Client: The target is an S24 family peptidase from Paraburkholderia: MDASKARPVFVVDTSRSLENEEQYAGDSKPVSSVKYASIATDDPGAFLIPVTDATMSPRYRPGEHVLVEPGEKYEAGDDVYVQLRRGERMIRELMSLDGLAIELAAHNCPGEPRVRIPLSDVQFIYYVSHAVPPRRIKTLSLG

The starting nanobody, numbered sequentially along its chain, is: EVQLVESGGGVVQPGGSLRLSCVASRIISSIFPMAWYRQTPGNQRDWLATISYDGRALYADSVKGRFTVSRDNAKNTVYLQMNSLRPEDTALYYCRDLVLLYWGQGTLVTVSS

The predicted pose of the binder on its target:
């Protein structure tokens, strides 16, 4: 079976969705290009996000991207992309999940590597598959 | 200009069906993954379904088996077929592009006897 059919997976700029404005199509700014990589994934909603800090170094380093697969199941020991209802977003290792809360760890965060977050505060938890090197990132012109 | 325009909403009895459409403008590529969400007053938007450019789909457990997402890339249109509708499906339904993160304005579905 060919389990590694590569497909275009797009970089999503989550900083734009963190701005306190919902982007409705009628209010669009000009967008001339998008970034992507060809990656083997079965998840129809897969996307890439840039790694912008060193909290998960050396596993995920600034300048890389990670593959996020929202349709994949996650479990303790996996890396996850988490957004809180307040808007805060992070890439962390999922240490535990007990029906009321999650416990998350940063790999490179001296002083406070673990936090417990009630599920009532969580908007989403998505599986993070692997790092994607900068050389694999390409640009697609939209116009 | 960028457009995402939902249509097909309306009033339907429980057990009925509706098909929603989302027409995307030229700035939104036919290769982008697209999604459907819904929202009831006072709540955040709930994800329902995602469809890739090549037609692979993923569904929320709450609609699996009743809703089907599909797309016609030649028409830049994504559809949501909703069957076996229930009163709790009453909501404003939105399509969303999952690359540029634009929302449509929504189309209202009301399921009542």
């Amino acid at each position: 079976m060919d389990a590694s059919k590569a497909r275009p997976v797009f970089v999503v700029d989550t900083s734009r969705s963190l701005e306190n404005e919902e982007q409705y199509a009628g209010d669009s700014k000009p967008v001339s290009s998008v970034k992507y990589a060809s990656i083997a994934t079965d998840d129809p909603g897969a996307f890439l996000i840039p790694v912008t800090d060193a909290t998960m170094s050396p596993r995920y380093r600034p300048g890389e991207h990670v593959l996020v697969e929202p349709g994949e199941k996650y479990e303790a020991g996996d890396d996850v992309y988490v957004q809180l209802r307040r808007g805060e977003r992070m890439i962390r290792e999922l240490m535990s999940l007990d029906g009321l809360a999650i416990e998350l760890a940063a790999h490179n965060c001296p002083g406070e590597p673990r936090v417990r977050i009630p599920l009532s505060d969580v908007q989403f938890i998505y599986y993070v598959s692997h790092a994607v090197p900068p050389r694999r990132i390409k640009t697609l012109s939209l116009g | 200009e960028v457009q995402l325009v939902e249509s097909g909403g309306g009033v339907v009895q429980p057990g009925g069906s509706l098909r929603l459409s989302c027409v995307a403008s030229r700035i939104i590529s036919s290769i982008f993954p697209m999604a459907w969400y819904r929202q009831t007053p006072g709540n955040q938007r709930d994800w329902l379904a995602t469809i890739s450019y090549d037609g692979r789909a993923l569904y929320a457990d709450s609609v699996k088996g009743r809703f089907t997402v599909s797309r016609d890339n030649a028409k830049n249109t994504v559809y949501l077929q909703m069957n076996s509708l229930r009163p709790e499906d009453t909501a404003l339904y939105y399509c969303r592009d999952l690359v540029l993160l634009y929302w449509g304005q929504g189309t209202l579905v009301t399921v009542s006897s």

Consultant: All structures and outcomes here are computed predictions about the binding interface, not measurements.

Client: What happens with valine in place of the binder's Ala57, in CDR2?

Consultant: The prediction is essentially unchanged. Alanine only grazes the target's Pro44, and valine does the same despite its two extra methyl groups. The starting sequence remains the working design.

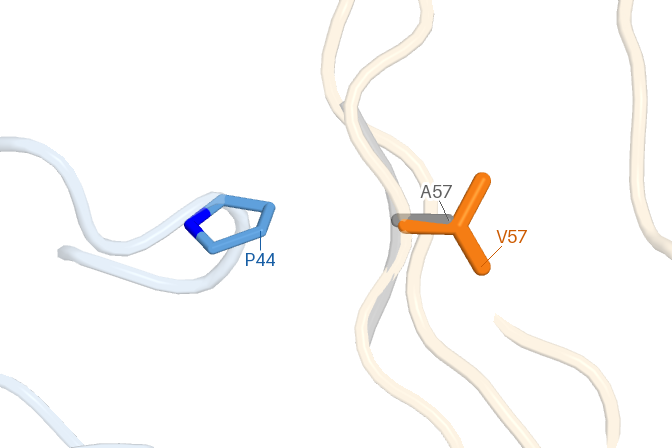
Valine in place of Ala57 near target Pro44, with the old side chain gray, the new one orange and target residues blue. Each close-up shows one of several predicted models, with close polar atoms joined by dashes; the text counts only contacts that most of the models share.

Client: And methionine in place of Phe32, in CDR1?

Consultant: That brings a large predicted loss. Phe32 rests against the target's Phe10 and Val34, whereas the methionine design has no reliable bound pose. Both side chains are hydrophobic, so this patch may need the broad, rigid face of a ring.

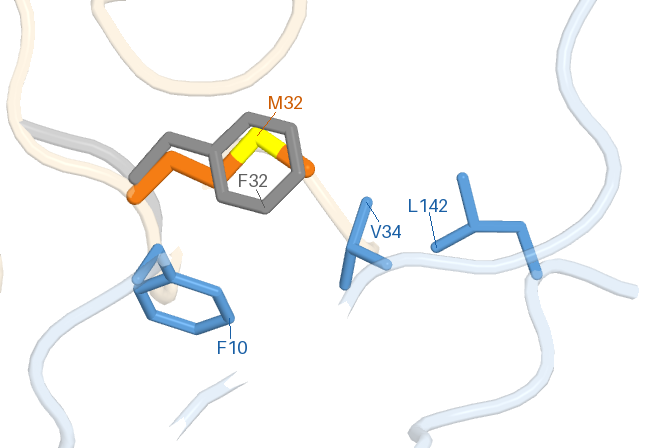
Methionine in place of Phe32, with target Phe10, Val34 and Leu142.

Client: How does valine in place of Ser52, in CDR2, fare?

Consultant: It is a predicted loss. Serine touches the target's Pro44. Valine reaches target Arg7 as well, and binder Pro33 picks up target Phe10. However, binder Asp54 loses its salt bridge to Arg7, binder Arg56 stops packing against that arginine, and binder Tyr102 leaves target Gln23. The bulkier side chain may disturb the arrangement around Arg7.

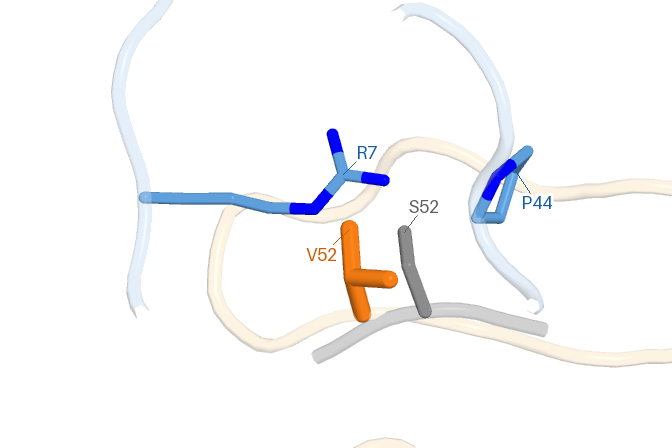
Valine in place of Ser52, with target Arg7 and Pro44.

Client: What about isoleucine in place of Leu98, in CDR3?

Consultant: A large loss is predicted. Leucine only brushes the target's Val12, and isoleucine brushes Val12 and Gly45. Such faint contacts do not explain the result.

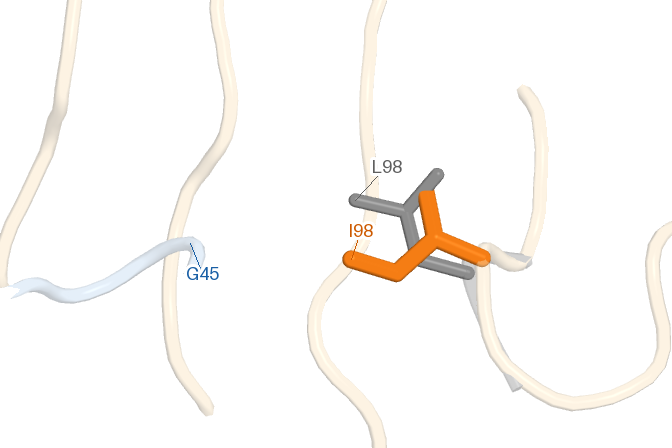
Isoleucine in place of Leu98, near target Gly45.

Client: What does phenylalanine in place of Ile31 do in CDR1?

Consultant: It gives a large predicted loss. Ile31 lies against the target's Phe10, and with phenylalanine the binder cannot be placed with confidence. Aromatic rings often pair well, but this one may be too bulky for the space isoleucine fills.

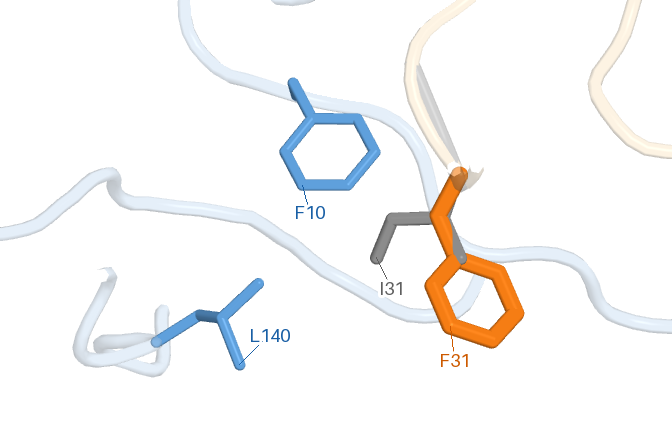
Phenylalanine in place of Ile31, laid onto the earlier design's pose, with target Phe10 and Leu140.

Client: And arginine in place of Leu58, in CDR2?

Consultant: This is a predicted gain. Leucine contacts the target's Pro44, while arginine keeps that contact and extends to target Gly71, although binder Tyr102 loses its packing with target Gln23. A side chain with a polar end probably suits this spot, where the proline has acidic neighbours. Arg58 joins the working design.

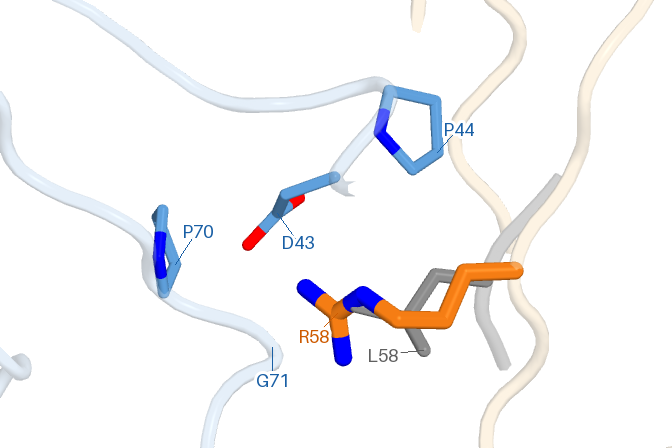
Arginine in place of Leu58, with target Asp43, Pro44, Pro70 and Gly71.

Client: With Arg58 present, what comes of threonine in place of Ala57?

Consultant: There is no appreciable predicted change, so alanine stays. Threonine, like alanine and valine, only skims the target's Pro44, and its hydroxyl finds no partner on the target.

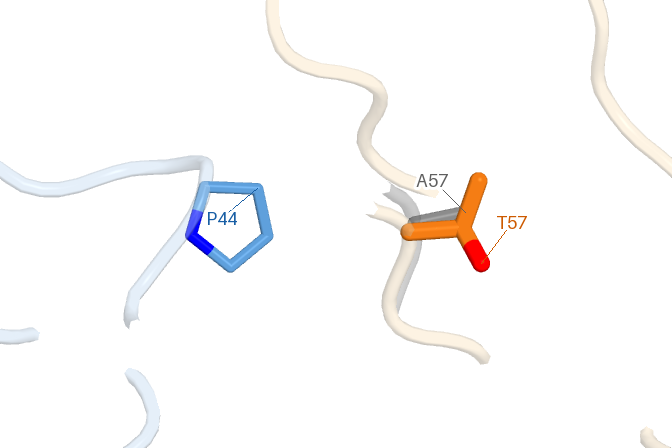
Threonine in place of Ala57, near target Pro44.

Client: How about glycine in place of Leu100, in CDR3?

Consultant: The design suffers a large predicted loss. In the working design, Leu100 nestles against the target's Val31 and Leu142, and with glycine no convincing complex emerges. Glycine removes the hydrophobic side chain and makes a backbone more flexible, and either effect could be responsible.

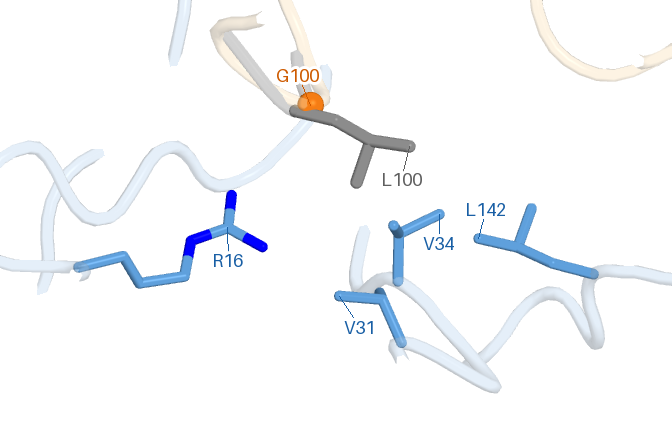
Glycine in place of Leu100, laid onto the earlier design's pose, with target Arg16, Val31, Val34 and Leu142.

Client: And isoleucine in place of its neighbour Leu101?

Consultant: Here too the predicted loss is large. Leucine sits against the target's Val12, but isoleucine meets Arg16 and Ser17 instead, and a hydrogen bond appears between binder Gln44 and target Gln123. Branching closer to the backbone may spoil the hydrophobic fit with Val12 and shift how the binder sits.

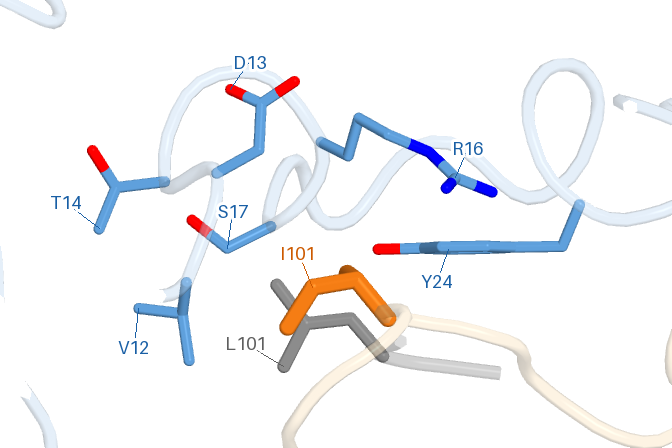
Isoleucine in place of Leu101, with target residues including Val12, Arg16 and Ser17.

Client: What follows from tyrosine in place of Arg56, in CDR2?

Consultant: A predicted gain. Arg56 packs against the target's Arg7 and Pro44 and hydrogen-bonds to the backbone of target Asp42, but it holds a positive charge close to that of Arg7. Tyrosine keeps those contacts without the charge and also reaches target Met1 and Ala3. Relief from repulsion and broader packing are plausible reasons.

Elsewhere, binder Arg58 gains a hydrogen bond to the Asp42 backbone, and the backbone of binder Leu100 gains one to target Arg16. Packing is lost between binder Ser52 and target Pro44, and between Arg58 and target Gly71. The working design now carries Tyr56 and Arg58.

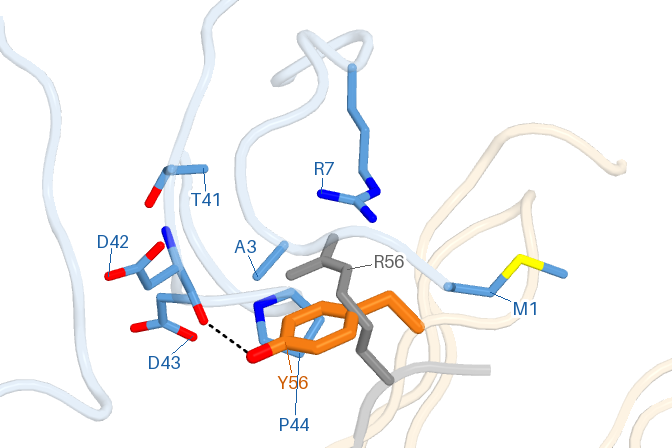
Tyrosine in place of Arg56, with target residues including Met1, Ala3, Arg7, Asp42 and Pro44.

Client: What about lysine in place of Ser52?

Consultant: The prediction is a large loss. Ser52 now hydrogen-bonds to the target's Arg7, and the lysine design yields no trustworthy pose. A long, positive side chain could both crowd and repel that arginine, and crowding would also fit the loss with valine.

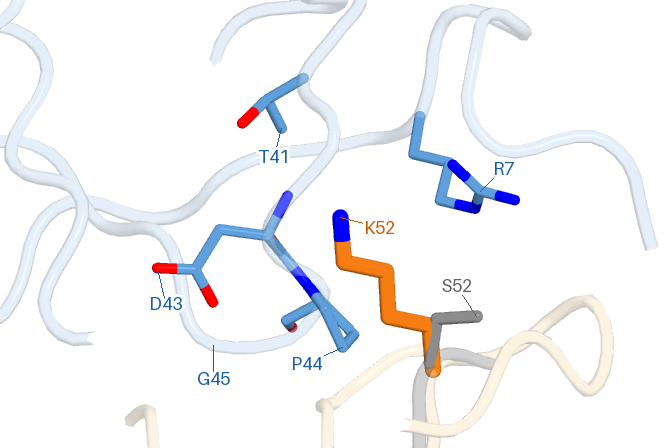
Lysine in place of Ser52, laid onto the earlier design's pose, with target residues including Arg7, Asp43 and Pro44.

Client: And valine in place of Gly55, in CDR2?

Consultant: It comes out about level with the working design, which keeps glycine. Neither residue makes a consistent contact with the target. Binder Asp54 stops packing against target Arg7, and binder Tyr56 against target Ala3, at no evident predicted cost.

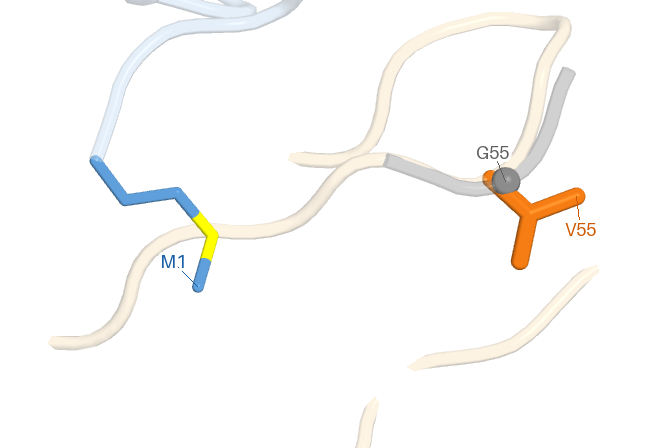
Valine in place of Gly55, with target Met1.

Client: How does lysine in place of Leu98 compare?

Consultant: It shows a predicted loss. Leucine lightly touches the target's Val12 and Gly45, while lysine grazes only Val12, and binder Tyr102 gains contact with target Ser28. Again the contacts explain little. Since isoleucine also loses, leucine may help to shape CDR3.

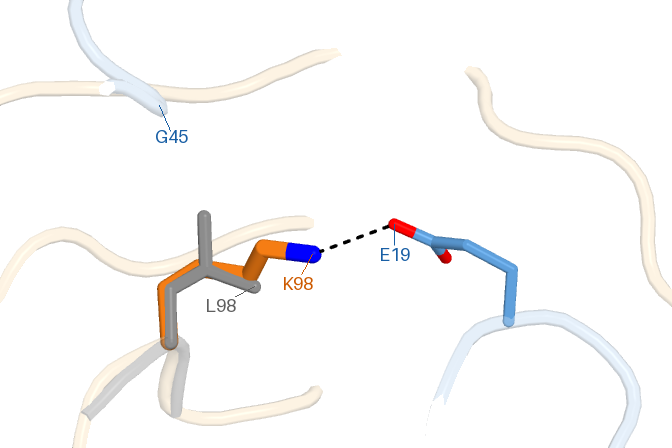
Lysine in place of Leu98, with target Glu19 and Gly45.

Client: What happens with glutamate in place of Ser52?

Consultant: That substitution carries a large predicted loss. Serine hydrogen-bonds to the target's Arg7, and although glutamate could in principle pair with arginine, no dependable pose results. With hydrophobic, positive and negative replacements all losing, serine's small size seems to matter more than charge.

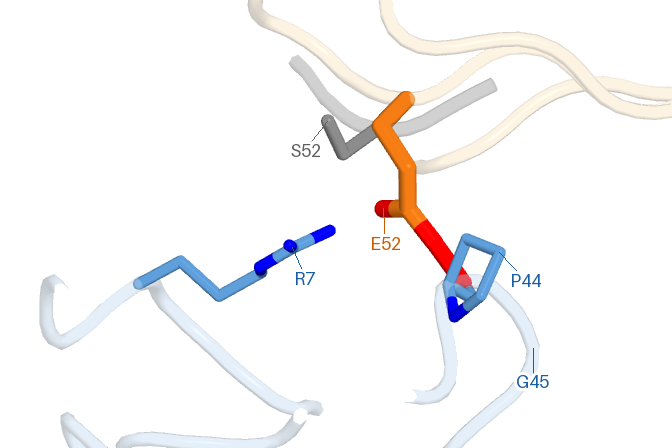
Glutamate in place of Ser52, with target Arg7, Pro44 and Gly45.

Client: And glutamate in place of Pro33, in CDR1?

Consultant: The result is a large predicted loss. Pro33 leans on the target's Phe10, and with glutamate the binder's placement becomes uncertain. The loop may need proline's constrained backbone, and a charge is probably unwelcome beside that ring.

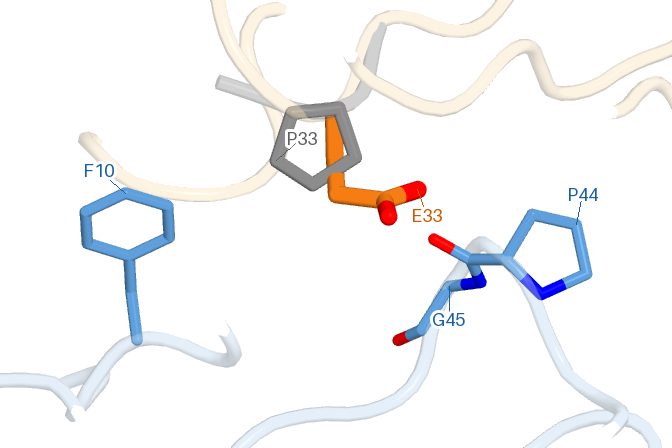
Glutamate in place of Pro33, laid onto the earlier design's pose, with target Phe10, Pro44 and Gly45.

Client: What does histidine in place of Arg58 do?

Consultant: It makes little predicted difference, so arginine stays. Both residues contact the target's Pro44 and hydrogen-bond to the backbone of its Asp42. Only arginine forms a salt bridge with target Glu72, which suggests that this bridge is dispensable.

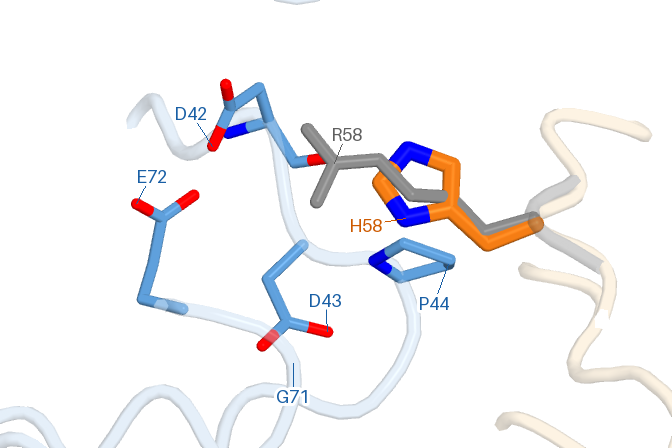
Histidine in place of Arg58, with target residues including Asp42, Pro44 and Glu72.

Client: How about isoleucine in place of Pro33?

Consultant: A large loss is predicted. Proline packs against the target's Phe10, whereas the isoleucine design settles into no credible pose. Since a hydrophobic replacement loses just as a charged one does, proline's compact ring or its hold on the loop is probably what counts.

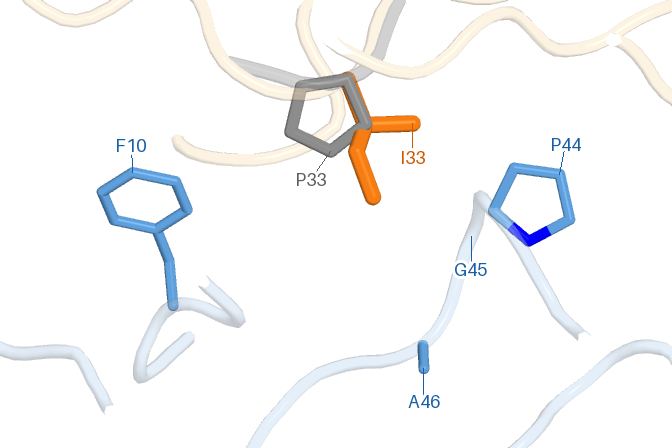
Isoleucine in place of Pro33, laid onto the earlier design's pose, with target Phe10, Pro44, Gly45 and Ala46.

Client: Which design comes out best overall?

Consultant: The one with tyrosine in place of Arg56 and arginine in place of Leu58. It shows a large predicted gain over the start, and its interface is modelled with confidence.

Its sequence is: EVQLVESGGGVVQPGGSLRLSCVASRIISSIFPMAWYRQTPGNQRDWLATISYDGYARYADSVKGRFTVSRDNAKNTVYLQMNSLRPEDTALYYCRDLVLLYWGQGTLVTVSS

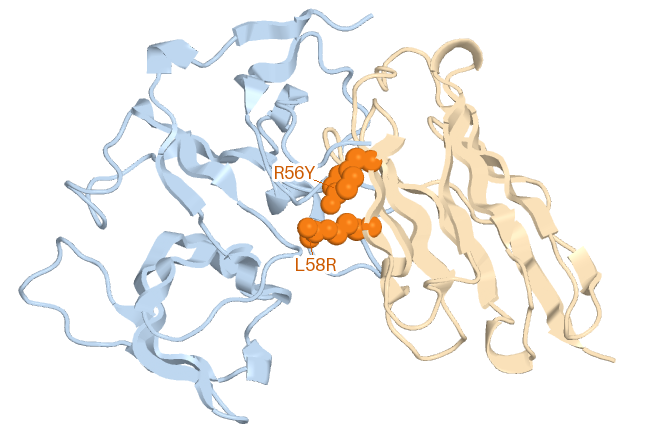
The whole final complex, with the target pale blue, the binder pale orange and the changed side chains, Tyr56 and Arg58, as orange spheres.

Client: So what does this target want from a binder?

Consultant: The predictions favor closely fitted hydrophobic side chains around the target's Phe10, supplied by binder Ile31, Phe32, Pro33 and Val99. The ring of Phe32 also meets target Val34 and Leu142. Binder Leu100 extends the patch to target Val31 and Leu142, and binder Leu101 covers target Val12.

Around the target's Arg7, Asp42 and Pro44, they favor a more polar CDR2. That means a small serine at 52 and an aspartate at 54 engaging Arg7, with Tyr53 packed alongside. Position 56 suits an uncharged aromatic such as tyrosine, and position 58 suits arginine or histidine, which can both pack and hydrogen-bond. Binder positions 55 and 57 tolerate the substitutions tried but gain nothing.

The predictions argue against a positive charge beside target Arg7, a larger residue at binder position 52, replacing Pro33 or stripping the side chain from Leu100. Even conservative-looking hydrophobic substitutions at binder positions 31, 32, 98 and 101 bring large predicted losses, so shape appears to matter there, including at Leu98, which has hardly any contact with the target.